Substitutions in a nanobody against molybdopterin converting factor subunit 1

The target is bacterial molybdopterin converting factor subunit 1: MIKVKLIYFSRIREVIGKSSEEISVKSKIVGDLIEELQDIGREYEVLKGKEFKVYFAVDQKLLTDLDSSICGAKEIAFFPPMTGG

The starting nanobody, numbered sequentially rather than by an antibody scheme: QVQLQESGGGLVQPGGSLRLSCAASGDLSNIEALGWYRQSPGKQRELVATIFDDGDTFHVYSVKGRFTISRENAKNAWYLQMNSLKPEDTGVYYCHATFYGGRDSWGQGTQVTVSS

Computed backbone of the complex, before any changes:
Amino acid sequence: MIKVKLIYFSRIREVIGKSSEEISVKSKIVGDLIEELQDIGREYEVLKGKEFKVYFAVDQKLLTDLDSSICGAKEIAFFPPMTGG
Amino acid sequence: QVQLQESGGGLVQPGGSLRLSCAASGDLSNIEALGWYRQSPGKQRELVATIFDDGDTFHVYSVKGRFTISRENAKNAWYLQMNSLKPEDTGVYYCHATFYGGRDSWGQGTQVTVSS
């Protein structure tokens, strides 16, 4: 179990209903974390990126790969699109 | 469409400061995020900082404590205050805006060079 702070920005914050939370998780990569969060509540479906692309940062480092490690991370942030496409 | 124009780039010595400005023509009332990106020669464009429509900001780790993004609502403008500049900060800086609905706009870029 890893204790980590999750931070939600903009539309993601609105859908989840929290600006941040601290939780204990078993996941070791970002993609697994997103799936683990589905068990907490339906609002976390927004993180799967089906309505809009969701971006994330681990300890303020913006990453693109869902296989990115979260081991040892203190903070993970989630954002709506910040680049166009 | 919204058009963006950067200003404030230039040549500065290590440890110096610059303030970049982005001026927008057009309507920013439906913005989701305003940002600054940079591109060093031979590298991909990378995010530097973002300010969201609710005023929350995010800065990447490499600029934490040195750069500050801000917005001036009355002027349709946002800024990047860059302090304690390092040679690694050299690059072309682009302002960027995203809008609810998925549209975006990029500026043309302004050169920042940090060299003695």
């Amino acid at each position: 179990m890893i204790k980590v702070k999750l931070i939600y920005f903009s539309r993601i914050r609105e859908v989840i209903g929290k600006s941040s939370e601290e939780i204990s998780v078993k996941s070791k990569i970002v993609g697994d974390l997103i799936e683990e969060l589905q068990d907490i509540g339906r609002e976390y479906e927004v993180l799967k990126g089906k309505e809009f692309k969701v971006y994330f940062a681990v300890d303020q480092k913006l990453l693109t790969d869902l296989d990115s490690s979260i081991c040892g991370a203190k903070e993970i942030a989630f954002f709506p699109p910040m680049t166009g496409g | 469409q919204v058009q963006l124009q950067e200003s404030g780039g230039g040549l500065v010595q290590p440890g110096g400061s610059l303030r970049l400005s982005c001026a927008a023509s057009g309507d920013l009332s439906n913005i989701e995020a305003l940002g600054w990106y940079r591109q060093s020669p031979g590298k991909q464009r990378e995010l530097v900082a973002t300010i969201f429509d609710d005023g929350d900001t995010f800065h990447v780790y490499s600029v934490k404590g040195r750069f500050t993004i801000s917005r001036e609502n009355a002027k349709n403008a946002w800024y990047l205050q860059m302090n304690s500049l390092k040679p690694e900060d050299t690059g072309v800086y682009y302002c960027h805006a995203t809008f609810y609905g998925g549209r975006d706009s990029w500026g043309q870029g302004t050169q920042v060079t940090v060299s003695s």

All structures and binding outcomes here are computed predictions, and none has been checked by experiment.

Trial 1. Does p.Asp56Ser/p.Asp104Asn strengthen the nanobody's binding? Prediction: yes, it does. In CDR2, Ser56 still rests against the target's Phe9 but gives up the aspartate's salt bridge to Arg13. In CDR3, Asp104 only grazes the target's Thr83, whereas Asn104 lies against Gly84. Either substitution could be responsible, and both enter the parent, the best design so far.

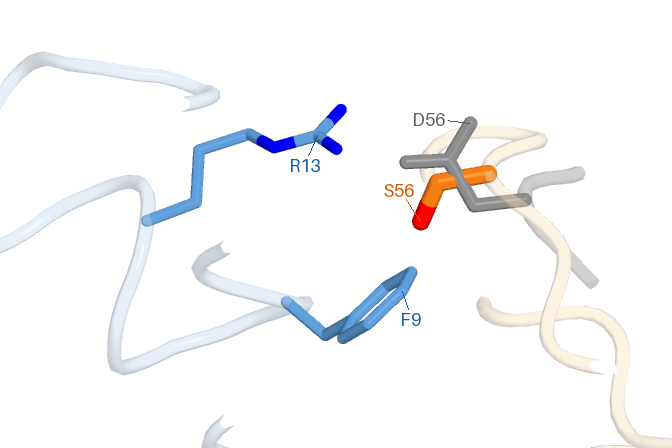
p.Asp56Ser beside target Phe9 and Arg13, with the old side chain gray, the new one orange and target residues blue. Each close-up shows one of several predicted models, with close polar atoms joined by dashes; some don't hold up in repeat predictions, and the text doesn't count them.

Trial 2. If the binder carried p.Phe52Asp/p.His96Ile, would it hold on more firmly? Prediction: no, about as firmly as before. In CDR2, Asp52 loses the ring's contacts with the target's Phe79, Pro80 and Met82, but hydrogen-bonds to Ser10 and pairs with Arg13. In CDR3, Ile96 trades a hydrogen bond to the target's Met82 backbone and contact with Thr83 for packing against Met82. Gains and losses may cancel, and the parent stays.

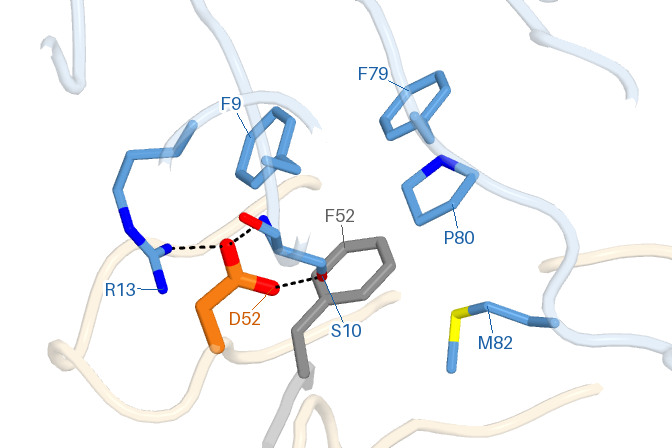
p.Phe52Asp with target Phe9, Ser10, Arg13, Phe79, Pro80 and Met82.

Trial 3. Does the binder bind better with p.Phe58Trp? Prediction: no, about the same. This CDR2 residue lies against the target's Phe9, Ala57, Gln60, Leu62 and Phe79, a largely hydrophobic patch. Tryptophan reaches all but Leu62, so the larger ring seems to fit without adding anything. Phe58 remains.

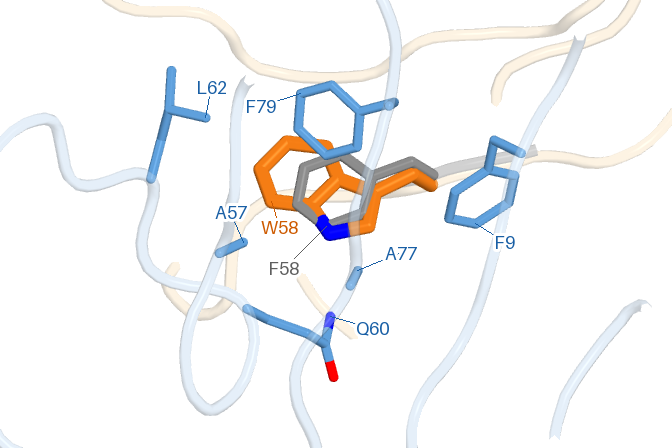
p.Phe58Trp among target Phe9, Ala57, Gln60, Leu62 and Phe79.

Trial 4. What does p.Phe58Tyr/p.Thr98Glu do to binding? Prediction: it weakens binding greatly, leaving no reliable model of the complex. Tyr58 would bring a hydroxyl to the hydrophobic patch, and Glu98 would put a charge where CDR3's threonine hydrogen-bonds to the target's Met82 backbone. Burying either group could be costly, and neither is kept.

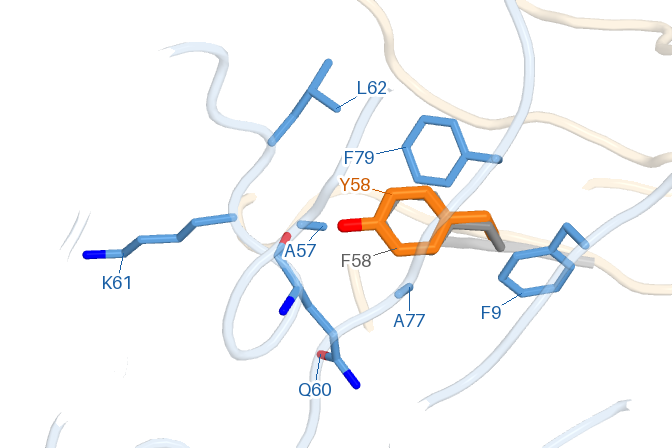
p.Phe58Tyr, overlaid on the parent's pose, with target Phe9, Ala57, Gln60, Leu62 and Phe79.

Trial 5. Would you expect p.Thr50Val to destabilise the complex? Prediction: no, the complex is likely stabilised. Both residues touch the target's Met82 from CDR2, but valine has a methyl in place of the hydroxyl, which probably suits the nonpolar methionine better. Although the binder's Phe58 loses contact with the target's Leu62, Val50 joins the parent.

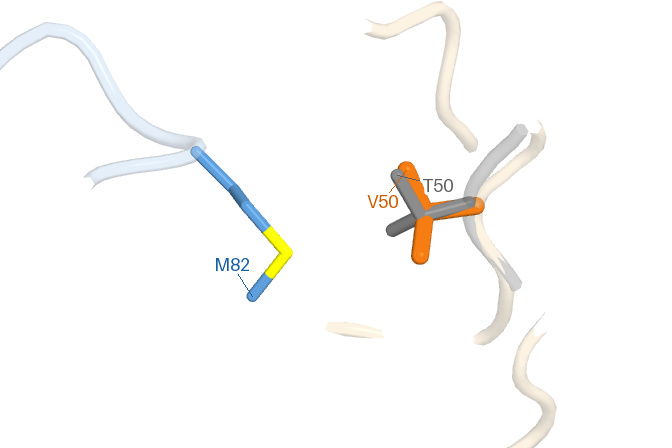
p.Thr50Val beside target Met82.

Trial 6. Does p.Phe58Trp/p.Thr98Leu strengthen binding? Prediction: yes, it strengthens binding. Trp58 adds the target's Leu62 to its contacts, and Leu98 settles against Met82, which the threonine now only brushes. Binder Tyr37 and His96 lose hydrogen bonds to the Met82 backbone, as does Lys64 to the target's Gln60, so better packing may outweigh them. Both substitutions are carried forward.

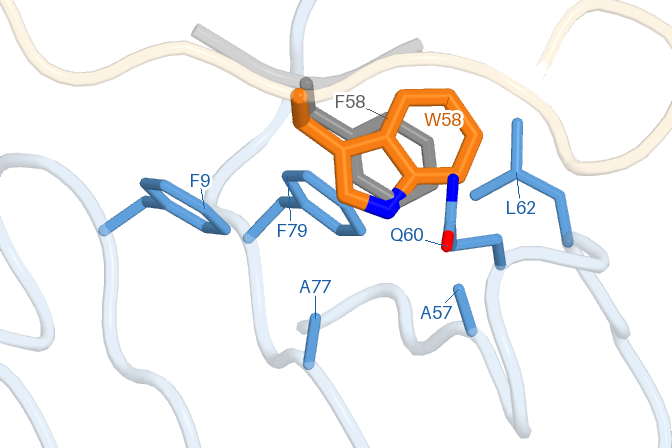
p.Phe58Trp with target Phe9, Ala57, Gln60, Leu62 and Phe79.

Trial 7. With p.Ser56Asn/p.Tyr100Glu, would the binder grip more firmly? Prediction: no, far less firmly, with no dependable pose. In the parent, Ser56 touches the target's Phe9, and CDR3's Tyr100 skims Ser10, Arg11 and Glu14. Asparagine might crowd Phe9, or the new glutamate might repel Glu14, but such light contacts hardly explain so large a loss. The parent stays.

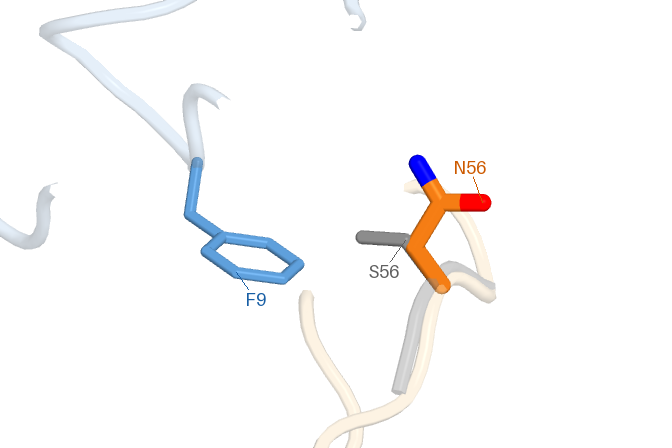
p.Ser56Asn, overlaid on the parent's pose, beside target Phe9.

Trial 8. Does the binder bind better with p.Ser56Asp? Prediction: no, worse. The original aspartate regains its salt bridge to the target's Arg13 and still touches Phe9. Binder Asp54 already pairs with that arginine, so another charge may not repay the cost of shedding water beside an aromatic ring. Ser56 stays, and probably contributed to the gain in trial 1.

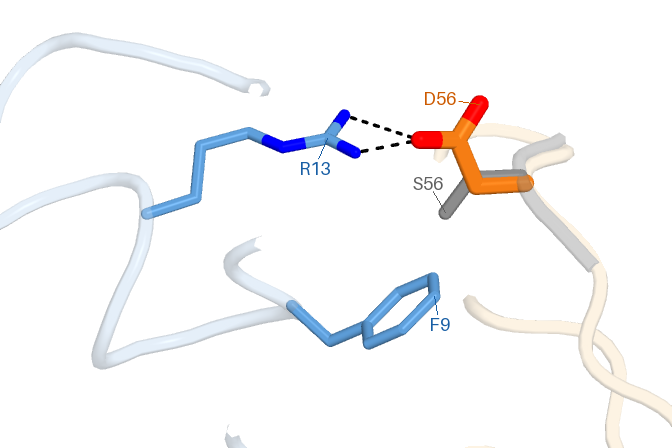
p.Ser56Asp with target Phe9 and Arg13.

Trial 9. What does p.Glu32Gln/p.His96Tyr do to binding? Prediction: it weakens binding sharply, and no convincing pose emerges. In CDR1, Glu32 hydrogen-bonds to the target's Ser10 and forms a salt bridge with Arg11, which neutral glutamine cannot do. Tyr96 is also bulkier than the histidine lying against the target's Thr83. Either could be at fault, and both are dropped.

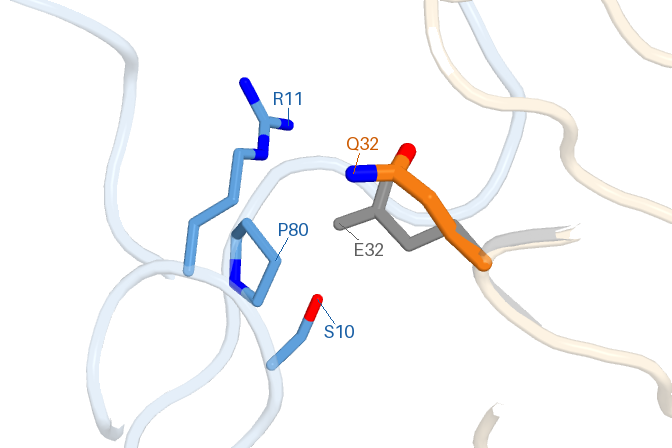
p.Glu32Gln, overlaid on the parent's pose, with target Ser10, Arg11 and Pro80.

Trial 10. Would you expect p.Glu32Trp to destabilise the complex? Prediction: yes, severely, to the point that the binder cannot be placed with confidence. A large, uncharged ring replaces the carboxylate that engages the target's Ser10 and Arg11. Lost charge, added bulk or both may be responsible. Glu32 is retained.

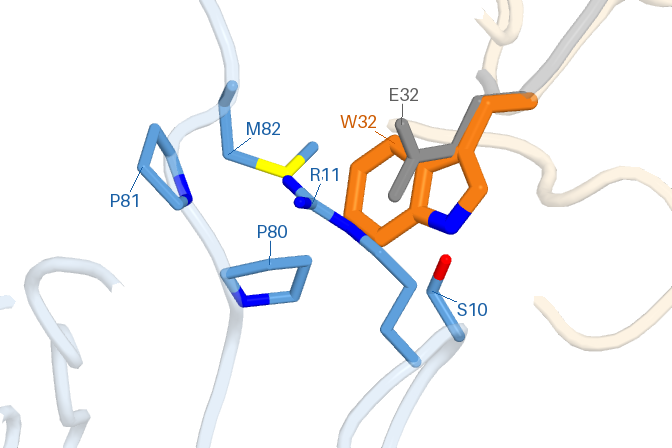
p.Glu32Trp, overlaid on the parent's pose, near target Ser10, Arg11, Pro80 and Met82.

Trial 11. Does p.Thr57Leu/p.Trp58Gln strengthen binding? Prediction: no, binding gets much weaker, with no trustworthy pose. CDR2's Thr57 has only slight contact with the target's Phe9, whereas Trp58 covers the patch around Phe9, Leu62 and Phe79. Replacing that ring with a polar amide is the likelier cause, though Leu57 may contribute. Neither is kept.

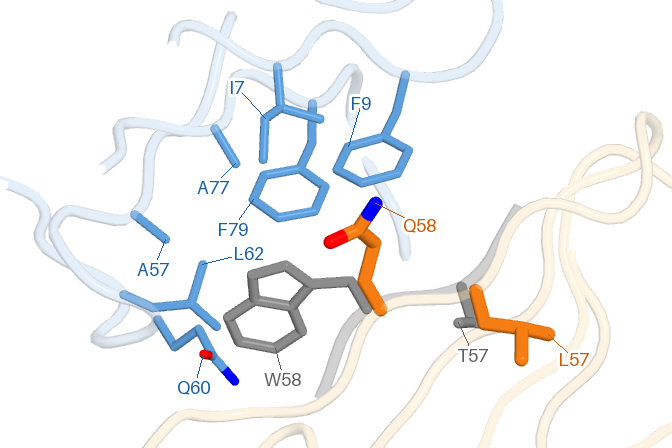
p.Thr57Leu/p.Trp58Gln, overlaid on the parent's pose, with target Ile7, Phe9, Leu62 and Phe79.

Trial 12. Given p.Phe52Tyr, would the binder hold on more firmly? Prediction: no, far less firmly. Tyr52 still meets the target's Phe9 and Ser10, but both it and binder Val50 lose Met82, which binder Leu47 now touches. The added hydroxyl may disturb the packing around the methionine. Since the smaller aspartate is tolerated alongside Ile96 in trial 2, size may matter more than polarity. Phe52 stays.

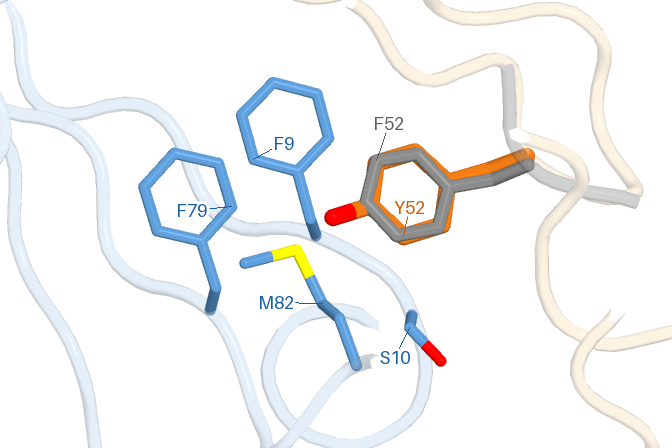
p.Phe52Tyr with target Phe9, Ser10, Phe79 and Met82.

Trial 13. Does the binder bind better with p.Glu32Tyr/p.Trp58Glu? Prediction: no, much worse, and its position on the target becomes uncertain. Tyr32 removes the charge that pairs with the target's Arg11, while Glu58 puts a charge on the hydrophobic patch around Phe79. Each looks unfavorable, but their effects cannot be separated. The parent is unchanged.

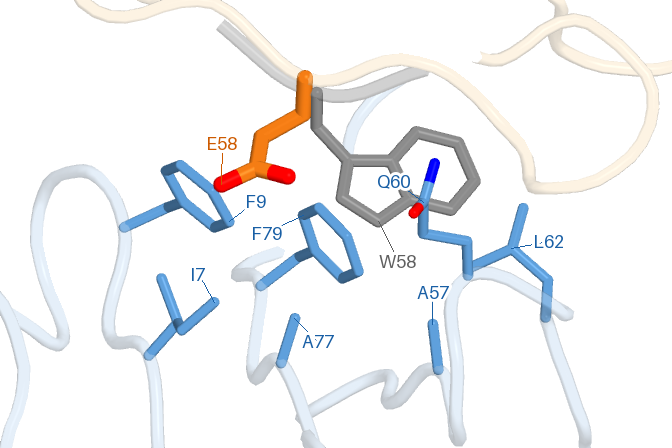
p.Trp58Glu, overlaid on the parent's pose, among target Phe9, Ala57, Leu62 and Phe79.

Trial 14. What does p.Asp54Gln do to binding? Prediction: it weakens binding drastically, leaving no credible pose. Asp54, in CDR2, supplies the parent's salt bridge to the target's Arg13. Glutamine is longer and neutral, so the lost charge pairing is a plausible contributor. Asp54 remains.

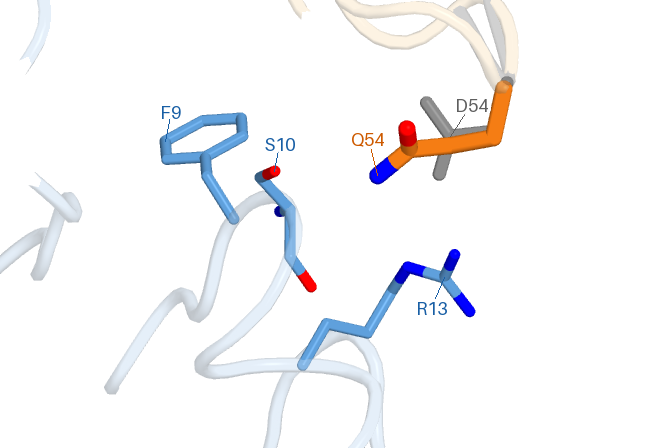
p.Asp54Gln, overlaid on the parent's pose, with target Phe9, Ser10 and Arg13.

Trial 15. Would you expect p.Trp58Phe to destabilise the complex? Prediction: no, the complex is likely stabilised. Phenylalanine touches the same target residues as tryptophan: Phe9, Ala57, Gln60, Leu62 and Phe79. The contacts do not explain the gain, though the smaller ring may fit more comfortably. Phe58 returns to the parent, which now differs from the trial 5 design only by Leu98, pointing to leucine as the source of the gain in trial 6.

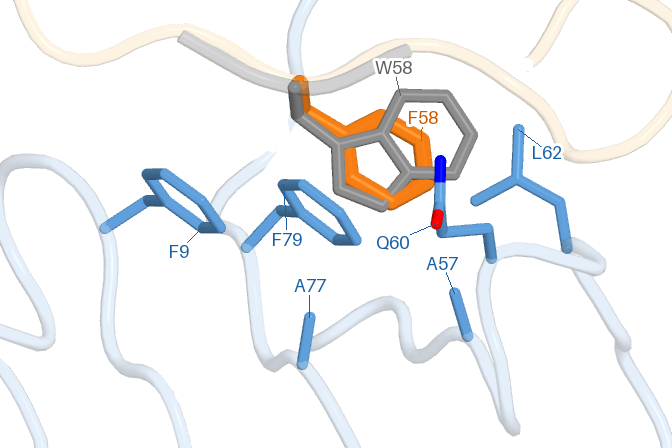
p.Trp58Phe among target Phe9, Ala57, Gln60, Leu62 and Phe79.

Trial 16. Does p.Asn104Ser strengthen binding? Prediction: no, binding stays about the same. Asn104 now only grazes the target's Gly84, while serine hydrogen-bonds to the Thr83 backbone. Near the end of the target's chain, such a bond may be worth little more than one to water. Asn104 is kept.

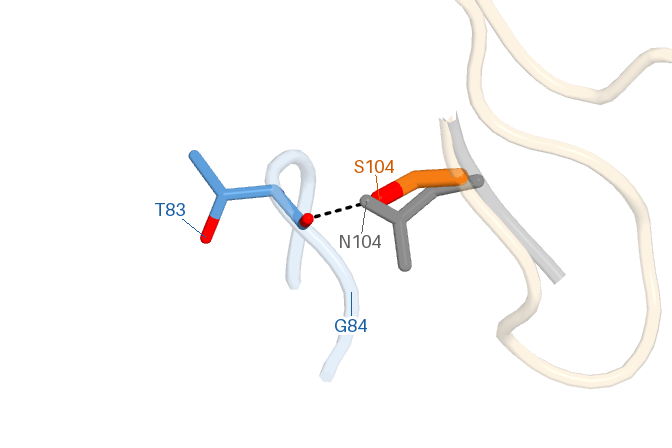
p.Asn104Ser beside target Thr83 and Gly84.

Trial 17. If the binder carried p.Asp54Leu, would it hold on more firmly? Prediction: no, less firmly. Leu54 makes only glancing contact with the target's Arg13, and the salt bridge is gone. Both neutral replacements at this position suggest that the charge matters, though the contacts do not show why glutamine fares worse than leucine. Asp54 stays.

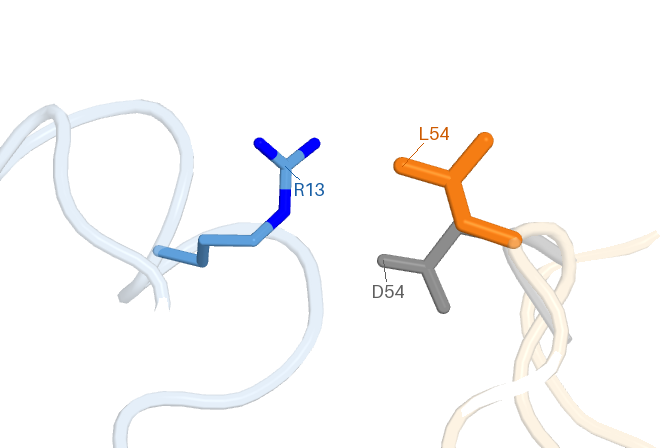
p.Asp54Leu beside target Arg13.

The best design is that of trial 15, p.Thr50Val/p.Asp56Ser/p.Thr98Leu/p.Asp104Asn relative to the start. It has a confidently modelled interface and is predicted to bind far better than the starting nanobody.

Its sequence: QVQLQESGGGLVQPGGSLRLSCAASGDLSNIEALGWYRQSPGKQRELVAVIFDDGSTFHVYSVKGRFTISRENAKNAWYLQMNSLKPEDTGVYYCHALFYGGRNSWGQGTQVTVSS

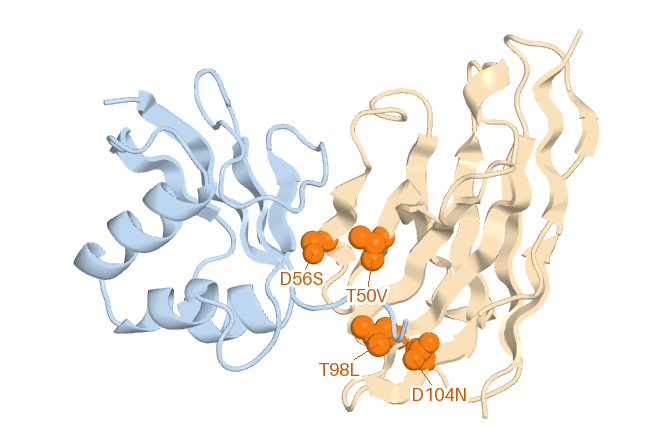
The final complex, with the target pale blue, the binder pale orange and side chains that differ from the start as orange spheres.

What does this target want from a binder? The predictions favor hydrophobic packing flanked by well-placed acids. Binder Phe58 covers the target's Phe9, Ala57, Gln60, Leu62 and Phe79, while binder Val50, Phe52 and Leu98 gather around Met82. Binder Glu32 and Asp54 pair with the target's helical Arg11 and Arg13, and a small, neutral serine suits position 56. Binder His59 and Tyr61, never varied, hydrogen-bond through their backbones to the target's Gln60, and position 104 accepts asparagine or serine.

The predictions disfavor removing the acid at binder position 32 or 54, restoring one at 56, or placing tyrosine at 52. At 58, tryptophan is at best equal to phenylalanine, and every variant with tyrosine, glutamine or glutamate there fares badly, though always with another substitution present. An added salt bridge or hydrogen bond is not enough by itself to improve predicted binding.